Mutating an antibody Fv against TusB

The target was the sulfurtransferase complex subunit TusB from a Halieaceae bacterium.

Target sequence: MVLHMLYGMEQLPECAALLTSADTVIVMEPATITIDSNTLSSLPCPAFALDTAALTTPDDENLPRIDVAKWVELTSRYSHSMTWR

Starting Fv, numbered sequentially along each chain (H: marks heavy-chain residues, L: marks light-chain residues, and target residues have no prefix): VH: QVQLQESGPGLVKPSETLSLTCTVSGGSISEGGLNWGWIRQPPGKGLEWIGSIFNTVIPTYNPSLKSRVTISVDTSKNQFSLKMNSMTAADTAVYYCARFRFGDGDYDDDDDDDSSNYWGQGTLVTVSS VL: QSALTQPPSVSGAPGQRVAISCTGSSANMRYGGNLHWYQQLPRTAPKLLIYGNSNRSSGVPDRFSGSQSGTSASLVITGLQPEDEADYFCQSSRFYNAILVFGTGTKVTVL

This is the structural model for those sequences.
Amino acid sequence: MVLHMLYGMEQLPECAALLTSADTVIVMEPATITIDSNTLSSLPCPAFALDTAALTTPDDENLPRIDVAKWVELTSRYSHSMTWR
Amino acid sequence: QVQLQESGPGLVKPSETLSLTCTVSGGSISEGGLNWGWIRQPPGKGLEWIGSIFNTVIPTYNPSLKSRVTISVDTSKNQFSLKMNSMTAADTAVYYCARFRFGDGDYDDDDDDDSSNYWGQGTLVTVSS
Amino acid sequence: QSALTQPPSVSGAPGQRVAISCTGSSANMRYGGNLHWYQQLPRTAPKLLIYGNSNRSSGVPDRFSGSQSGTSASLVITGLQPEDEADYFCQSSRFYNAILVFGTGTKVTVL
Repeated sequence: MVLHMLYGMEQLPECAALLTSADTVIVMEPATITIDSNTLSSLPCPAFALDTAALTTPDDENLPRIDVAKWVELTSRYSHSMTWR
Repeated sequence: QVQLQESGPGLVKPSETLSLTCTVSGGSISEGGLNWGWIRQPPGKGLEWIGSIFNTVIPTYNPSLKSRVTISVDTSKNQFSLKMNSMTAADTAVYYCARFRFGDGDYDDDDDDDSSNYWGQGTLVTVSS
Repeated sequence: QSALTQPPSVSGAPGQRVAISCTGSSANMRYGGNLHWYQQLPRTAPKLLIYGNSNRSSGVPDRFSGSQSGTSASLVITGLQPEDEADYFCQSSRFYNAILVFGTGTKVTVL
């Protein structure tokens, strides 16, 4: 079970190739990352966007948003993490 | 083996708030990758997902119920709870708590992963004057 | 929120084959490997039969099988037995936003 922190779109294909249904993805900089609906529908696990900037979209439009406090708490549920830059 | 048990009132007056608690035994609610949910079934009808809390951190709700539902966790008691405001006769149902795993290729091929045993027995909640 | 559509009932004699369809919108059904099937005996909680479209839960006989193609899925019971008389529900989830959707349910009657 791995928590994946995705910083850039360039790394998404490699990240997605390693995902299992037990994993979770956090998009760390959602203002710079656009994931189309076909890619979202192919993910085998939950994905969230970190709300570190003034986001204007509702949580349920593309990716559910989490704040920094929820992100920190979520990290305590996983013994392993990967960062994709 | 994980077991779930619902507790709470069987009778609620119209306009009042339902509060139910699910007590988990035989496993930790804080185990990662798990979704802890509430489902209801009106008598003689189908199953309706109310909401879930992912990793005890992130609640997600049925859009049709979202405005009046809250799910919370007490990890120290190994419990999660449902609060549903503004109850009406249409909310009369059996309420279940359950644990969900997502997708194929998760841990279901382990002996501990028989998710058929990860529903509570259900509790009937009647909304009546 | 749309439920997944199932026939209200199907029936068969002991030893026969029955099939239960489950259909939904593209949004609810596109996640291959995430459709589940539950059996609900009278006055009991649902029990998981099939997870991830086609994998049998522990202790489920091999006469139960599941499959999915596009926006349609099927649960098949071969060699129908009297104890198979129950309600059956499909369930999907949208992994990227964690929304769960149940089917409308199918009553299986053993004649």

All structures and outcomes described here were predicted by computation, and none was measured in an experiment.

1. The prediction for L:Y96I was a neutral change. The tyrosine in CDR-L3 had rested against L40, and isoleucine kept that contact while also reaching L63. An aliphatic side chain apparently served these leucines as well as an aromatic one. The starting design remained the baseline.

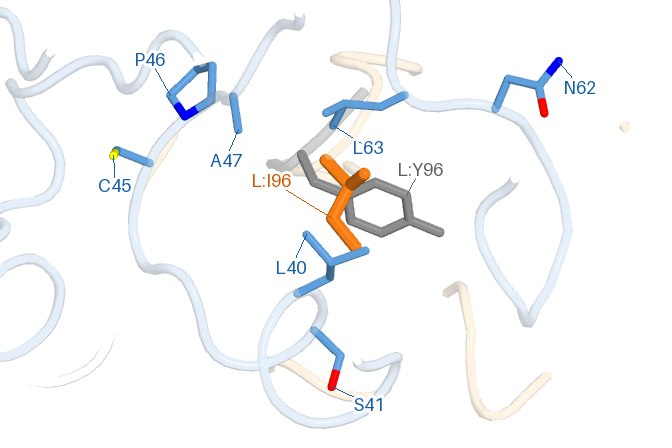
L:Y96I is shown near L40 and L63, with the old side chain in gray, the new one in orange and target residues in blue. Dashes in these pictures mark polar contacts in a single prediction; a bond that most other predictions lack is treated as absent in the text.

2. Introduced into the baseline, H:I58W + H:Y107F produced a loss in predicted binding and was dropped. H:I58 in CDR-H2 had nestled against F48 and I66, whereas H:Y107 only grazed A22. The variant could not be placed reliably on the target. Tryptophan may have been too bulky for the hydrophobic site, although neither mutation was tested alone.

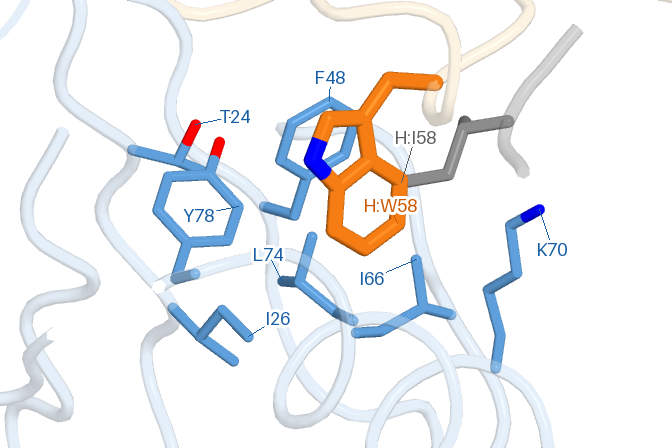
H:I58W is shown with F48, I66 and L74.

3. Mutant H:G103F preserved predicted binding, and the baseline stood. The glycine in CDR-H3 had lain at the edge of contact with S21, and phenylalanine merely brushed S21 and P44. The added ring probably buried too little surface to matter.

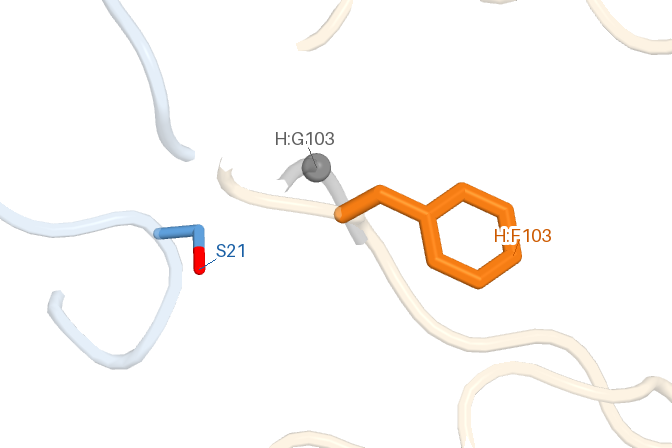
H:G103F is shown beside S21.

4. Relative to the baseline, H:F102I + H:G105D + L:F95I was predicted to bind about the same and was not adopted. H:I102 retained the contact with P46, H:D105 met S21 more fully than glycine had, and L:I95 kept C45 but gave up P44. Elsewhere, new contacts with L43 and L74 may have offset the packing that H:N55 lost with R77 and Y78.

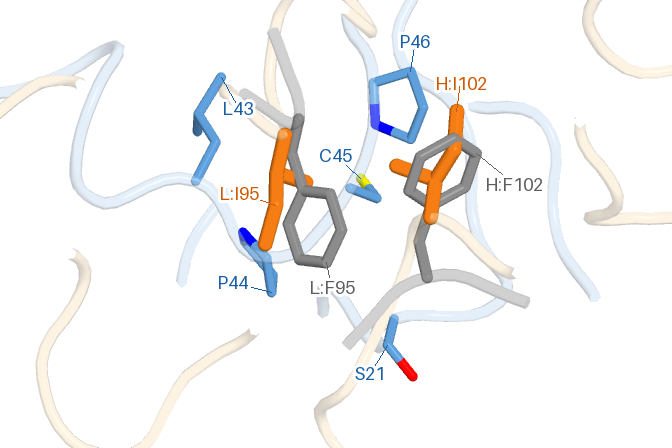
L:F95I and H:F102I are shown around P44, C45 and P46.

5. For H:F54A, the prediction was a setback, so phenylalanine stayed. Its ring in CDR-H2 had covered P46 and F48, while alanine scarcely reached P46. The pose shifted, and neighboring H:N55 lost its backbone hydrogen bond to R77. The ring therefore seemed both to bury nonpolar surface and to position the loop.

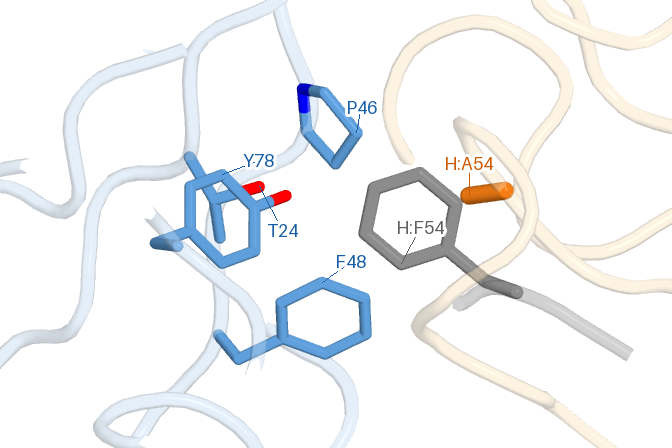
H:F54A is shown with P46 and F48.

6. Placed in the baseline, L:F95M produced no net change in predicted binding and was set aside. Phenylalanine had contacted P44 and C45; methionine held only P44, which L:Y31 now also touched. An aromatic ring appeared dispensable here.

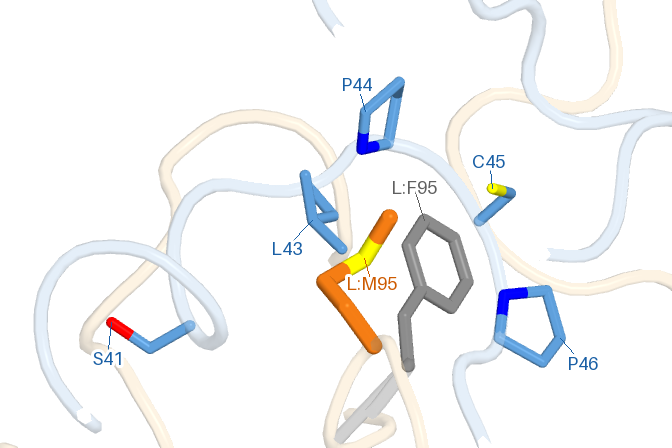
L:F95M is shown near P44 and C45.

7. Mutant H:G33Y + H:V57L left modelled binding about level, and the baseline was unchanged. Where glycine had hardly met the target, H:Y33 lay against M1, A22 and Y78 and hydrogen-bonded to the backbone of S21 and D23. H:L57 kept the backbone hydrogen bond to K70 but exchanged packing against K70 for L74. H:N55 lost its hydrogen bond to Y78 and its packing with R77 and Y78, perhaps cancelling the gains.

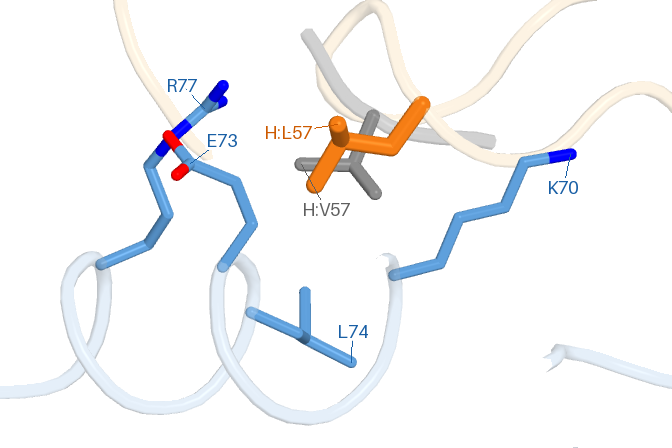
H:V57L is shown with K70, E73, L74 and R77.

8. Compared with the baseline, H:G32F was predicted to bind better. The glycine in CDR-H1 had only skimmed M1 and R77, but phenylalanine settled against M1, A22, R77 and Y78. The pose shifted, and the H:S30 backbone and H:N55 gained hydrogen bonds to R77, although some CDR-H2 packing was lost. The ring plausibly helped by covering previously unused surface. This variant became the baseline.

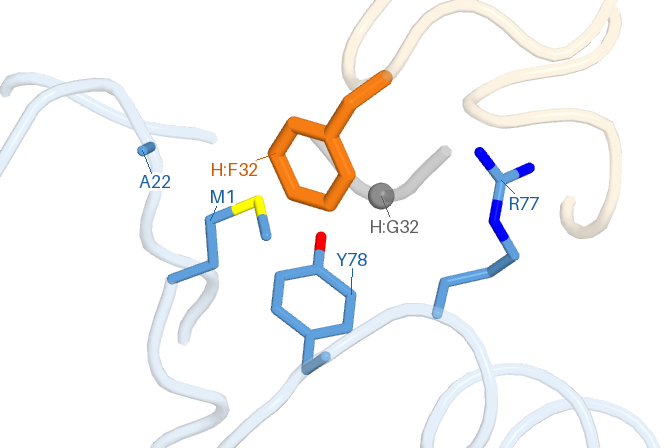
H:G32F is shown among M1, A22, R77 and Y78.

9. The computed result for H:T56S was neutral, and threonine was retained. Serine lost the hydrogen bond to R77 despite also carrying a hydroxyl, and made only glancing contact with E73 and R77. That bond may have been worth little, as is common where water competes for polar groups.

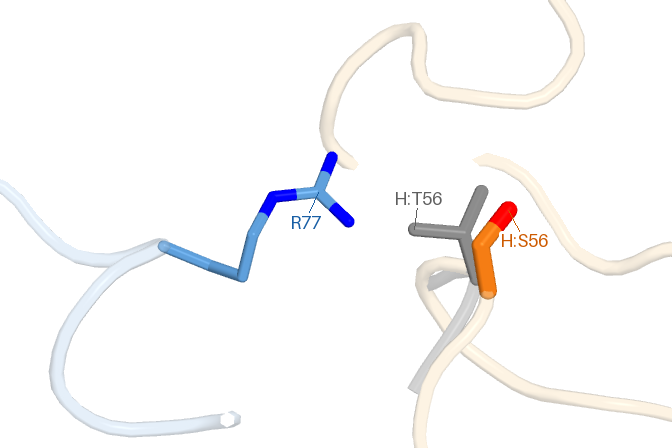
H:T56S is shown beside R77.

10. Introduced into the baseline, H:N55Y lowered predicted binding and was discarded. Asparagine had hydrogen-bonded to R77 and Y78 through its side chain. Tyrosine kept the backbone bond to R77 and leaned against Y78, but replaced neither side-chain bond. A compact amide seemed to suit these polar groups better than a large ring.

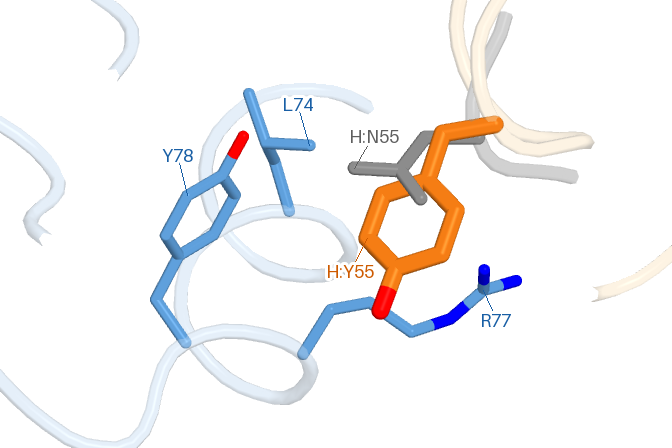
H:N55Y is shown with L74, R77 and Y78.

11. Mutant H:F54Y + H:V57E + L:R30G had greatly diminished predicted binding and was rejected. In the baseline, H:F54 contacted P46 and F48, H:V57 lay against E73, L74 and R77, and L:R30 touched S37. No dependable arrangement emerged for the variant. Glutamate may have been repelled by E73, or the tyrosine hydroxyl buried unfavorably, but the effects could not be separated.

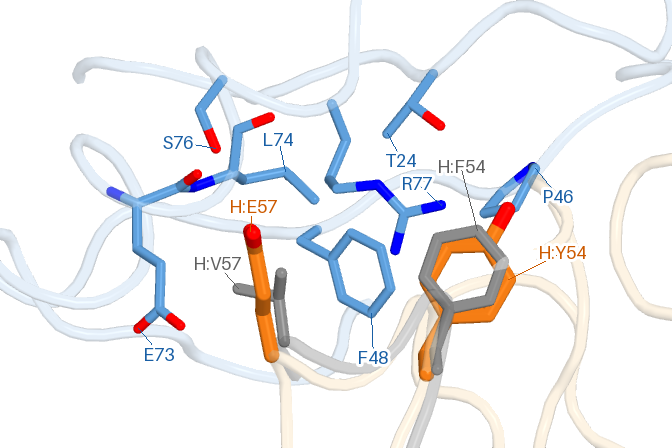
H:V57E and H:F54Y are shown near P46, F48, E73 and L74, with the variant laid onto the earlier design's pose.

12. Relative to the baseline, H:S30K + H:E31W was expected to bind about the same and was not kept. H:K30 preserved the hydrogen bond to R77, which came from the backbone and so needed no particular side chain. Tryptophan, like glutamate before it, hardly reached R77. Both side chains appeared peripheral.

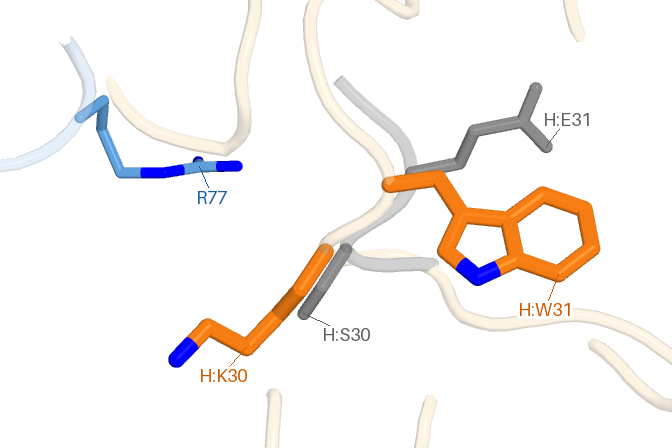
H:S30K and H:E31W are shown beside R77.

13. The prediction for H:I58N was a large setback, and isoleucine stayed. It had been seated among F48, I66, K70 and L74, whereas the asparagine variant had no trustworthy pose. Because the residues are similar in size, the likely cause was polarity: an amide would shed water and find few hydrogen-bond partners in this largely nonpolar site.

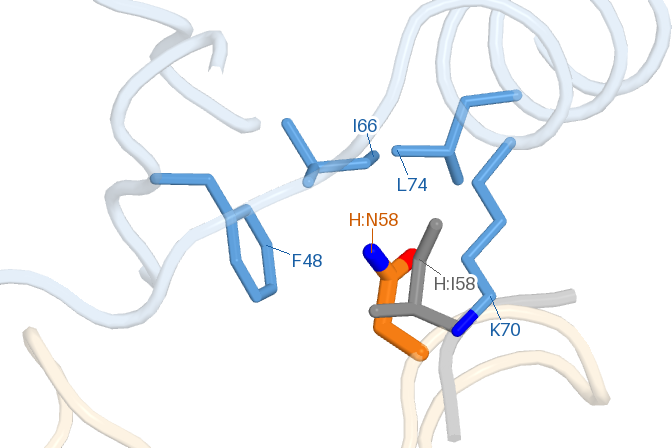
H:I58N is shown among F48, I66, K70 and L74.

14. Added to the baseline, L:F95I + L:Y96A produced a gain in predicted binding. In the baseline pose, L:F95 contacted L40, N62, L63 and P64, and L:Y96 contacted C45 and P46. Afterward, L:I95 met C45, while L:A96 sat against L40 and L43 and formed a backbone-to-backbone hydrogen bond with A47. L:N97 also gained a bond to the N62 backbone. Smaller side chains may have let CDR-L3 approach the target's main chain. Both mutations were carried forward.

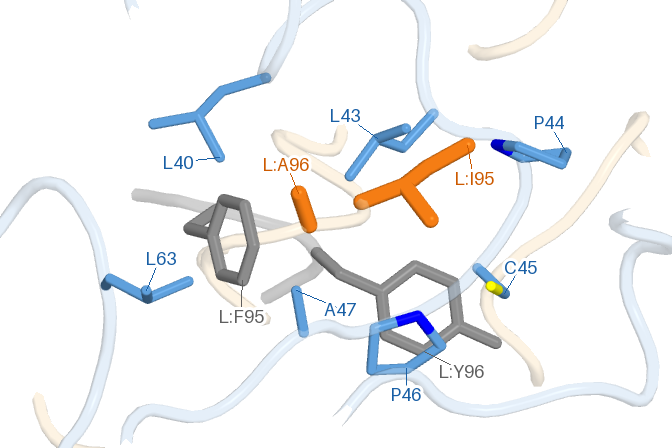
L:Y96A and L:F95I are shown with L40, L43, C45 and A47.

15. Mutant H:F32D + H:G103R + L:Y31P showed enhanced binding in the model. H:D32 kept M1 but released R77 and Y78, and L:P31 gave up the tyrosine's contacts with S41 and S42. Where glycine had made little contact, H:R103 lay against P44 and hydrogen-bonded to the L43 backbone, a natural partner for arginine's donor groups. The pose shifted: H:F54 traded F48 for A22, and H:N55 exchanged its backbone bond to R77 for a bond to the A22 backbone. No single mutation could be credited, and all three entered the baseline.

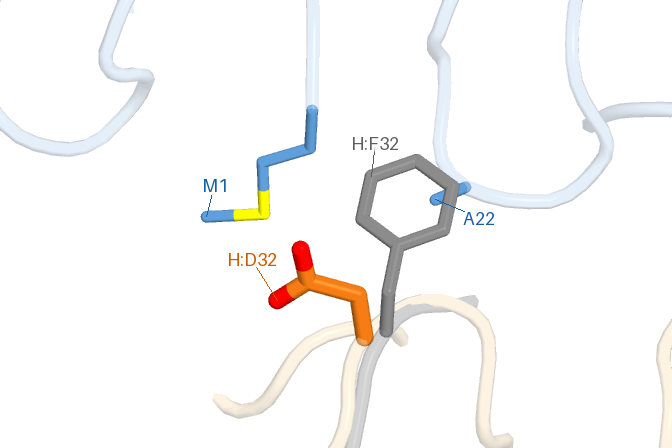
H:F32D is shown near M1 and A22, with the old binder laid onto the new pose.

16. Against this baseline, H:G33M + H:F102S + L:R94F was predicted to bind far worse and was dropped. H:M33 added packing against A22 and P46, but H:S102 lost the phenylalanine's hold on P44, C45 and P46. L:F94 made no stable contact where arginine had brushed E61 and N62. The pose shifted, and H:F54 and H:N55 lost A22. Uncovering the proline-rich loop and crowding near A22 were both possible causes.

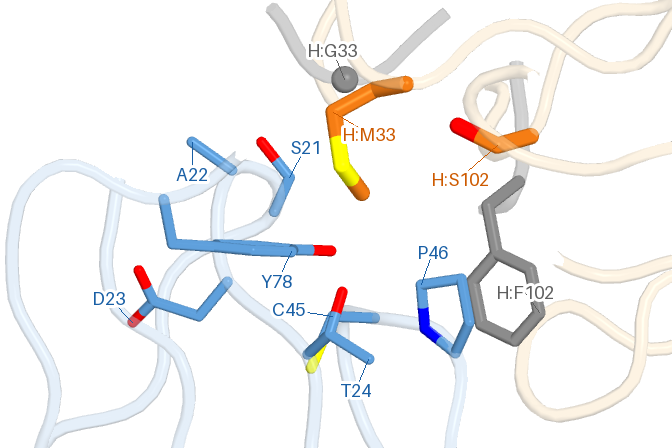
H:G33M and H:F102S are shown with A22, C45 and P46.

17. For H:D32F + H:G33N, the prediction was a large setback, and the baseline stood. H:F32 kept M1 and regained R77, while H:N33, unlike glycine, hydrogen-bonded to Y78 and the backbone of S21 and D23. It also pressed against A22, which H:F54 and H:N55 lost as they returned to earlier partners. Competition for A22 was plausible, but the contacts did not explain so large a loss, especially as H:F32 had helped in variant 8.

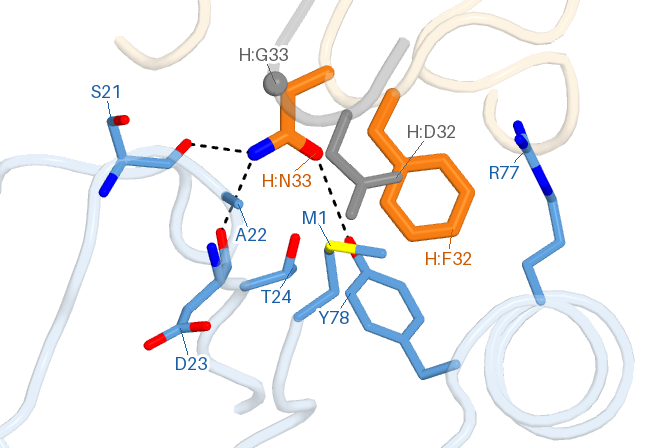
H:G33N and H:D32F are shown with M1, S21, A22, D23, R77 and Y78.

The best design overall was variant 15, which was predicted to bind far better than the starting Fv and had a confidently modelled interface. Relative to the start, it carried H:G32D + H:G103R + L:Y31P + L:F95I + L:Y96A.

Final sequence: VH: QVQLQESGPGLVKPSETLSLTCTVSGGSISEDGLNWGWIRQPPGKGLEWIGSIFNTVIPTYNPSLKSRVTISVDTSKNQFSLKMNSMTAADTAVYYCARFRFRDGDYDDDDDDDSSNYWGQGTLVTVSS VL: QSALTQPPSVSGAPGQRVAISCTGSSANMRPGGNLHWYQQLPRTAPKLLIYGNSNRSSGVPDRFSGSQSGTSASLVITGLQPEDEADYFCQSSRIANAILVFGTGTKVTVL

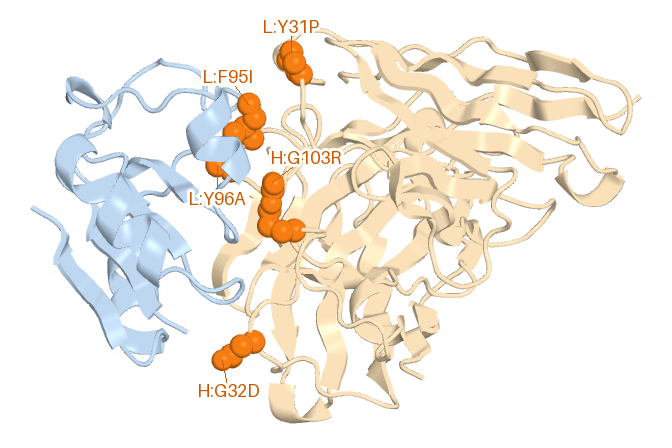
The whole final complex is shown with the target in pale blue, the binder in pale orange and the side chains that differ from the start as orange spheres.

Against TusB, the predictions favored an interface anchored by CDR-H2. They called for a medium-sized hydrophobic residue at H:58 against F48 and L74, a nonpolar ring at H:54 over P46, and a compact hydrogen-bonding residue at H:55 beside Y78. Valine at H:57 lay against L74 and bonded through its backbone to K70. Along the target stretch from L40 to A47, the favored design combined a hydrophobic residue at H:102, arginine at H:103, and isoleucine and alanine at L:95 and L:96, with hydrogen bonds to the target's backbone. The preference at H:32 depended on context: phenylalanine helped in one pose, while aspartate belonged to the best combination in another.

The predictions argued against asparagine at H:58, alanine at H:54 and tyrosine at H:55. Less certainly, because the evidence came from combined mutations, they disfavored tryptophan at H:58, a negative charge at H:57 and serine at H:102. Glycine remained the safest choice at H:33, where larger residues added contacts but never appeared in a variant with better predicted binding.